Biochemist: This site on bacterial large ribosomal subunit protein uL24 mixes exposed hydrophobic side chains with flexible lysines and arginines. How does a binder cover the greasy parts without burying charges unpaired?

The target sequence is: MKIKKGDTIKVIAGKDRGKTGKVLQTLPKLNRVSAVGINVLTKHLKSGKRGQAGQKVEFPSPIQVSNVMLVCPQCGKLTRVSESTGPAGGAKSRSCRKCKASI

The starting minibinder, 88 residues long, is: DDEEFKYFDFKKKDVDKKIVRKVLKNERLANRILGLLLHLGIRDLDEIVDYVWDIIRDEAKEDPKYAKITKKEARDVAKFFHWVLENQ

Modelled complex:
């Protein structure tokens, strides 16, 4: 999966189309990501869990990664990501296909 | 169609793939389960079973095709999500 935690993404399809948010979690084996303010759902929790009795919680829920694109932190445009192995054979690097900057 | 499932061995884990697929095809239901478990940091299988069951019962109120899901089937769904949360 080319999207990583901390990336800013924009939803390009589905009910949250047009929203942007910072990636909170990736689920590579499900091809899903969650991000701040995207696919926010609610659940009423029973007493005794994670706070006071009878509270409603709001949480971002994962969406299909095919429904998002990366917002490049350098040029601000929607982009596809190019990956390459670093010079020392270390961590893979990513670059913006539009501005060529390292991501 | 089954890229979501390619790493999980349903037969070895004794989990009904049909019920897991039914839940996953309902995007709202699957997202509520996964999103809530991630948000609360729930990782214990027995706790996951409780939350999954509660969420499925909530979904059954809005969509009758989920009203026949048994607690045993909800446990199968919970085993899948437990694996998801441990294997990312």

Structural biologist: All the structures and binding outcomes here are computed, not measured. At the start, the binder's third helix lays Leu34, Leu36, Leu38 and His39 across a surface that includes target Leu27, Phe59 and Pro62. Binder Glu4 pairs with target Arg32, and binder Asp54 and Asp58 with target Lys43.

Biochemist: What does Leu36Tyr do in that third helix?

Structural biologist: It scores below the starting design, which remains the incumbent. Like leucine, tyrosine rests against target Lys43 and Phe59, and contacts appear elsewhere with target Pro62 and Gln64. However, binder Asp54 and Ile55 lose hold of target Lys43, so the larger ring may disturb that lysine.

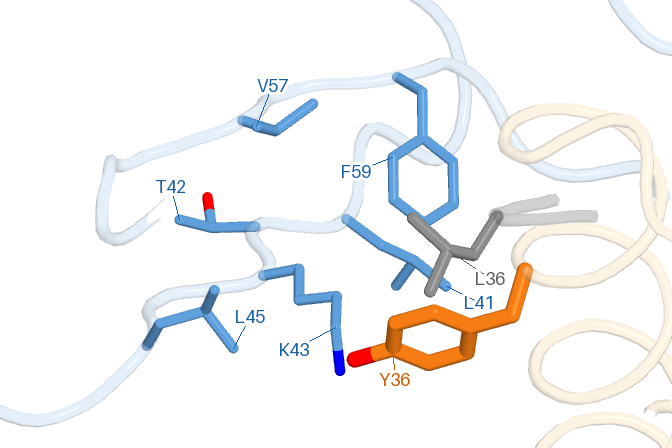
Leu36Tyr is shown with the old side chain gray, the new one orange, and target residues, including Lys43 and Phe59, blue. Each close-up shows one of several predicted models, with close polar atoms joined by dashes; the discussion ignores those that don't recur across predictions.

Biochemist: And a smaller side chain, Leu36Ala?

Structural biologist: That scores far below the incumbent. No reliable bound arrangement emerges, plausibly because a methyl group cannot fill the space leucine occupies against target Lys43 and Phe59.

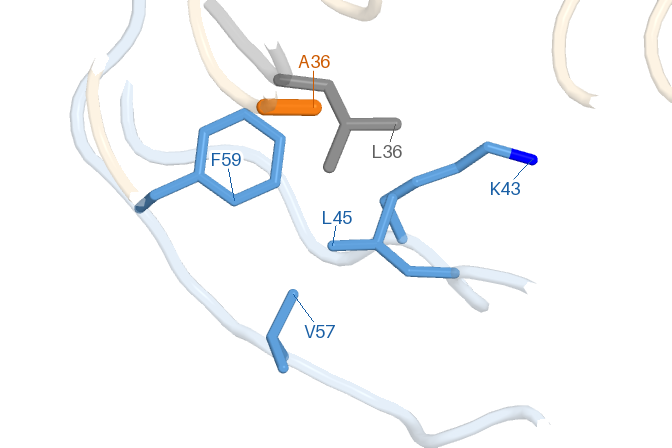
Leu36Ala is shown beside target Lys43, Leu45, Val57 and Phe59.

Biochemist: What about Asn87Trp, in the binder's tail?

Structural biologist: It scores about level and is not kept. Asparagine's backbone hydrogen bond with target Lys29 gives way to a glancing contact, and binder Gln88 leaves target Leu27. The indole apparently finds little to cover.

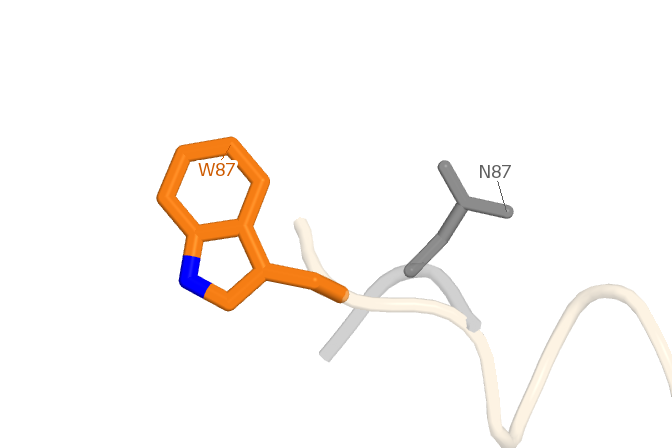
Asn87Trp is shown with the old binder overlaid on the new pose and no target residue close enough to draw.

Biochemist: And Asn87Asp?

Structural biologist: This design scores above the incumbent and replaces it. Aspartate trades the backbone hydrogen bond for a salt bridge with target Lys29, suggesting that charge suits this spot better than bulk. Binder Gln88 also gains a hydrogen bond to the backbone of target Thr26, while binder Glu4 loses one to target Gln64.

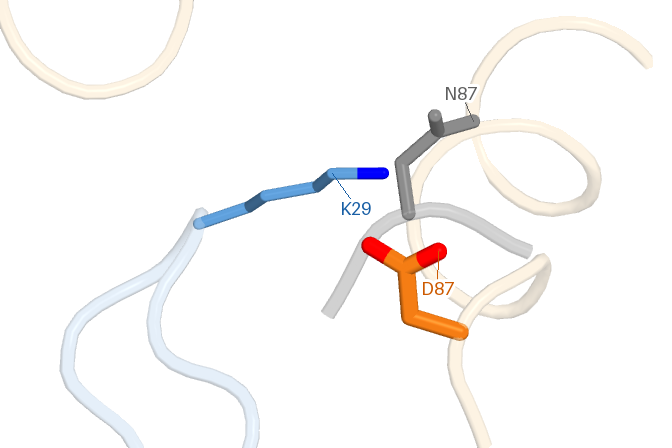
Asn87Asp is shown near target Lys29, with the old binder overlaid on the new pose.

Biochemist: How do Glu4Tyr, Gly35Tyr, Trp83Gln and Glu86Asp fare together?

Structural biologist: They score far below the incumbent, with no dependable placement on the target. Binder Gly35 lies close to the target stretch from Phe59 to Pro62, where tyrosine may not fit. The mutations also remove the acid paired with target Arg32 and the indole against target Lys29, so none can be blamed alone.

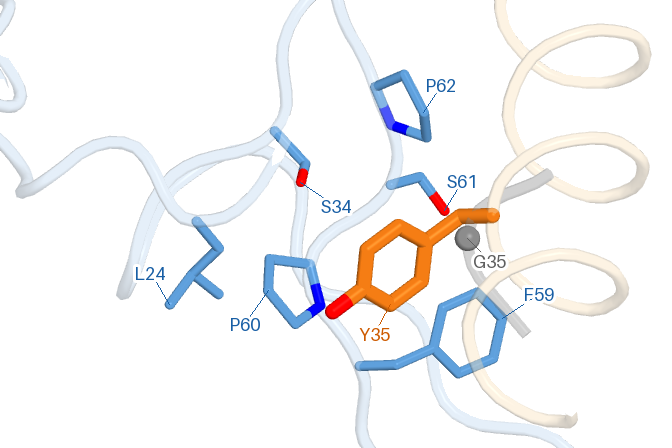
Gly35Tyr is shown with target Phe59, Pro60, Ser61 and Pro62.

Biochemist: What happens with Leu36Arg?

Structural biologist: The design scores far below the incumbent, and its binding mode is uncertain. Arginine would bring positive charge beside target Lys43 and the ring of Phe59. Taken with tyrosine and alanine, this suggests the position prefers a medium-sized hydrophobic side chain.

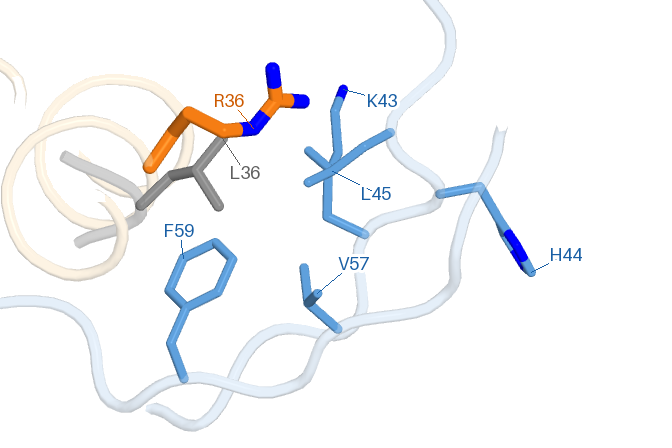
Leu36Arg is shown near target Lys43, Leu45 and Phe59.

Biochemist: What about Glu4Leu, Leu24Tyr, Glu27Leu and His39Leu?

Structural biologist: Together they score far below the incumbent, yielding no trustworthy complex. They remove acids near target Arg32 and replace the histidine lying against target Phe59. Either loss could matter, but this design cannot separate the mutations.

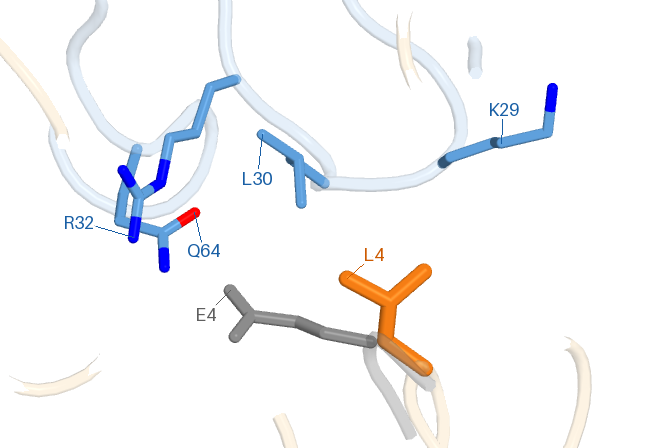
Glu4Leu is shown with target Lys29, Leu30, Arg32 and Gln64.

Biochemist: How does Ala30Met do, in the third helix?

Structural biologist: It scores above the incumbent and is carried forward with Asn87Asp. Alanine only grazes target Arg32, whereas methionine lies against it, probably covering the hydrocarbon part of its side chain. Binder Glu27 takes over from Glu4 as that arginine's salt-bridge partner. Binder Asn31 exchanges hydrogen bonds to target Arg32 and Pro62 for one to Asn39, and binder Gly35 gains a backbone hydrogen bond with target Ser61.

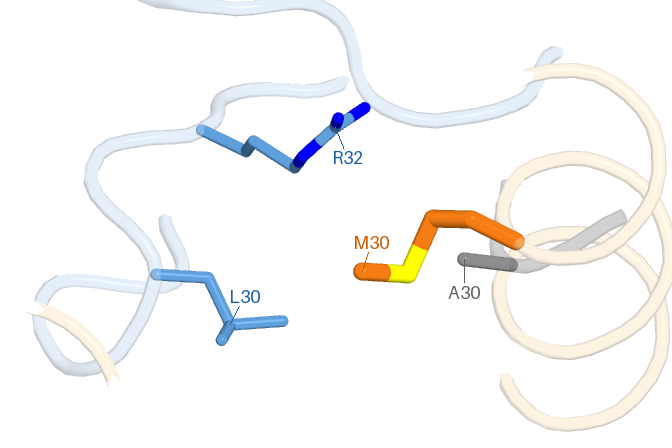
Ala30Met is shown beside target Leu30 and Arg32.

Biochemist: And Arg43Lys, in the binder loop after that helix?

Structural biologist: It scores about the same, so the incumbent stays. Both residues are positive, and neither makes lasting contact with the target.

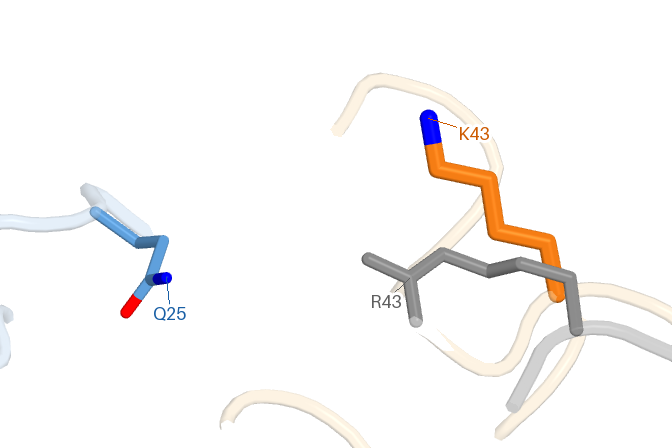
Arg43Lys is shown with target Gln25.

Biochemist: Suppose Arg43Lys comes with Asp14Gly, Lys17Glu and Arg32Ile?

Structural biologist: That combination scores above the incumbent, and all four mutations are kept. Only binder position 32 reaches the target, its isoleucine brushing target Leu41 and Phe59, as arginine does, and also Lys43. Binder Glu4 regains its salt bridge with target Arg32, and binder Asp54 switches from target Lys43 to Lys49. Binder Leu36 and Asn31 lose contact with target Lys43 and Asn39, respectively. Less positive charge facing a basic target may help, but no mutation is isolated as the cause.

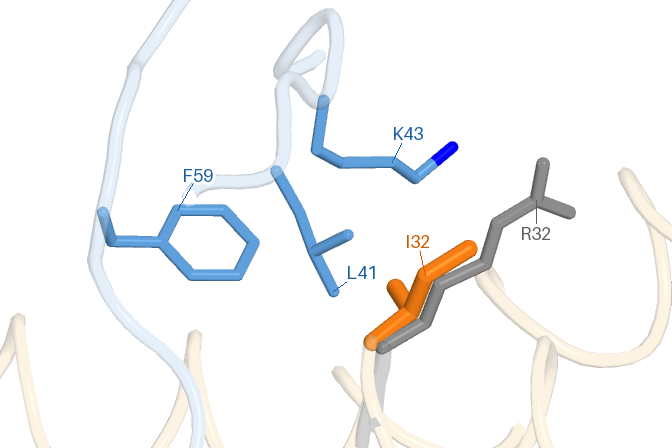
Arg32Ile is shown near target Leu41, Lys43 and Phe59.

Biochemist: What does Tyr51Glu do in the fourth helix?

Structural biologist: It scores roughly level, and tyrosine stays. The ring leans on target Lys49, while glutamate finds no stable partner, so that packing seems dispensable.

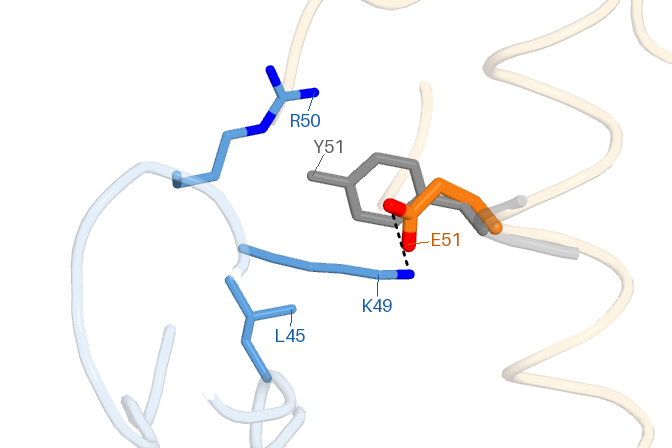
Tyr51Glu is shown with target Leu45, Lys49 and Arg50.

Biochemist: And Asn31Asp, in the third helix?

Structural biologist: This scores about even with the incumbent and is not adopted. Aspartate keeps the backbone hydrogen bond with target Ser61, adding a salt bridge to target Arg32 and a hydrogen bond to target Asn39. The contacts alone do not explain the lack of gain, though stripping water from a carboxylate is costly.

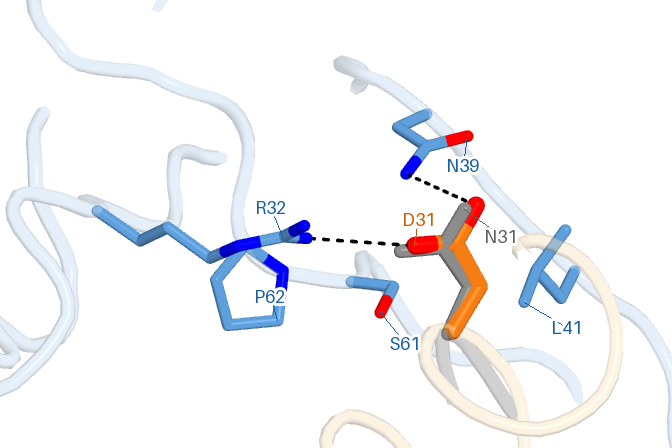
Asn31Asp is shown among target Arg32, Asn39 and Ser61.

Biochemist: What about Ile32Met next door?

Structural biologist: The two designs score about alike, so isoleucine remains. Methionine sits more fully against target Leu41, Lys43 and Phe59. Binder Leu36 and Asp54 return to target Lys43, but the salt bridge to target Lys49 goes, so the changes may offset each other.

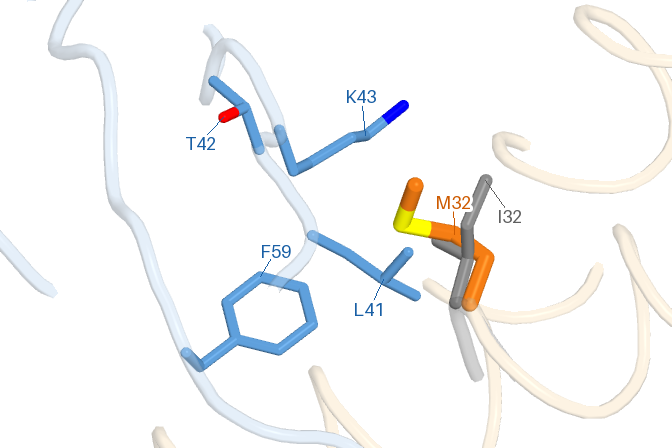
Ile32Met is shown beside target Leu41, Lys43 and Phe59.

Biochemist: How do Glu27Asp, Leu34Ser, Ile42Met and Glu86Phe fare?

Structural biologist: They score far below the incumbent. Serine keeps leucine's contact with target Pro62 but loses target Leu27 and Leu30. Binder position 27 loses its salt bridge with target Arg32, and binder positions 86 and 87 lose theirs with target Lys29. Binder position 42 gives up only a faint touch on target Arg50. Lost hydrophobic cover and lost charge pairing may both contribute.

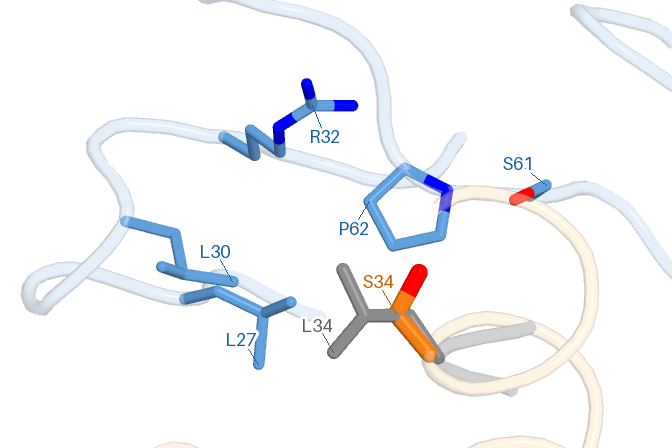
Leu34Ser is shown with target Leu27, Leu30 and Pro62.

Biochemist: And Asp1Ala, at the binder's amino terminus?

Structural biologist: It scores about level, leaving the incumbent in place. Aspartate merely skims target Gln64 and alanine makes no persistent contact, so little seems at stake.

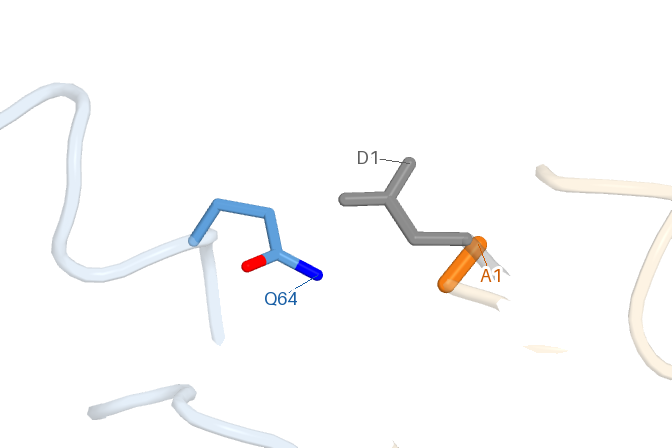
Asp1Ala is shown near target Gln64.

Biochemist: What about Leu38Phe, Tyr51Leu, Asp54Glu and Gln88Ser?

Structural biologist: That design scores far below the incumbent. Phenylalanine keeps leucine's contacts with target Gln25, Leu27 and Pro62. Binder positions 51 and 54 release target Lys49, the glutamate bonding instead to the backbone of target Lys46, and serine loses glutamine's hydrogen bond to target Thr26. Despite new packing on target Lys43, binder Glu4 and Gly35 also lose polar contacts. The damage may be spread across several mutations.

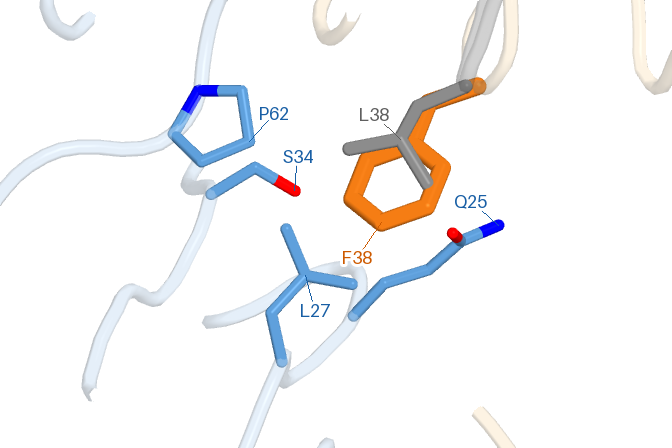
Leu38Phe is shown with target Gln25, Leu27 and Pro62.

Biochemist: Where does that leave the binder?

Structural biologist: The best design carries Asp14Gly, Lys17Glu, Ala30Met, Arg32Ile, Arg43Lys and Asn87Asp. It scores far above the start, with a confidently predicted interface.

Its sequence is: DDEEFKYFDFKKKGVDEKIVRKVLKNERLMNIILGLLLHLGIKDLDEIVDYVWDIIRDEAKEDPKYAKITKKEARDVAKFFHWVLEDQ

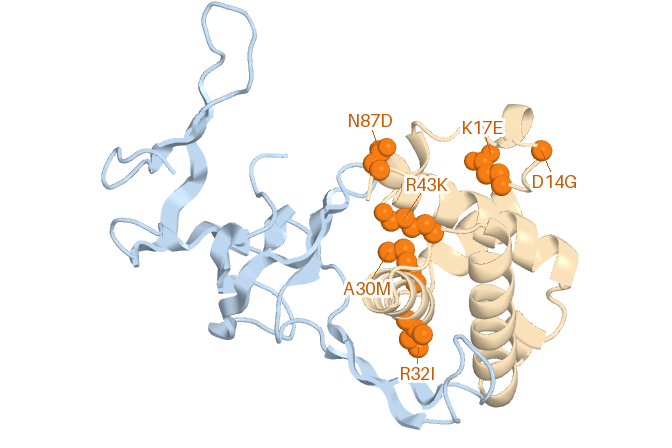
The whole final complex is shown with the target pale blue, the binder pale orange and side chains that differ from the start as orange spheres.

Biochemist: So what does this target want from a binder?

Structural biologist: The predictions favor a hydrophobic center on the third helix: binder Leu34 and Leu38 over target Leu27 and Pro62, binder Leu36 and His39 against target Phe59, and binder Met30 along target Arg32. Binder Gly35 brings the backbone close to target Ser61.

Around that center they favor acids: binder Glu4 and Glu27 for target Arg32, binder Glu86 and Asp87 for target Lys29, and binder Glu47, Asp54 and Asp58 for target Arg50, Lys49 and Lys43, respectively. Extra salt bridges or packing do not automatically improve predicted binding.

Single mutations most clearly support binder Leu36, Met30 and Asp87, and argue against alanine, tyrosine or arginine at position 36. Less certainly, since those mutations come in groups, the predictions disfavor bulk at binder position 35, a small polar residue at 34, and removing the acids that face the target's positive charges.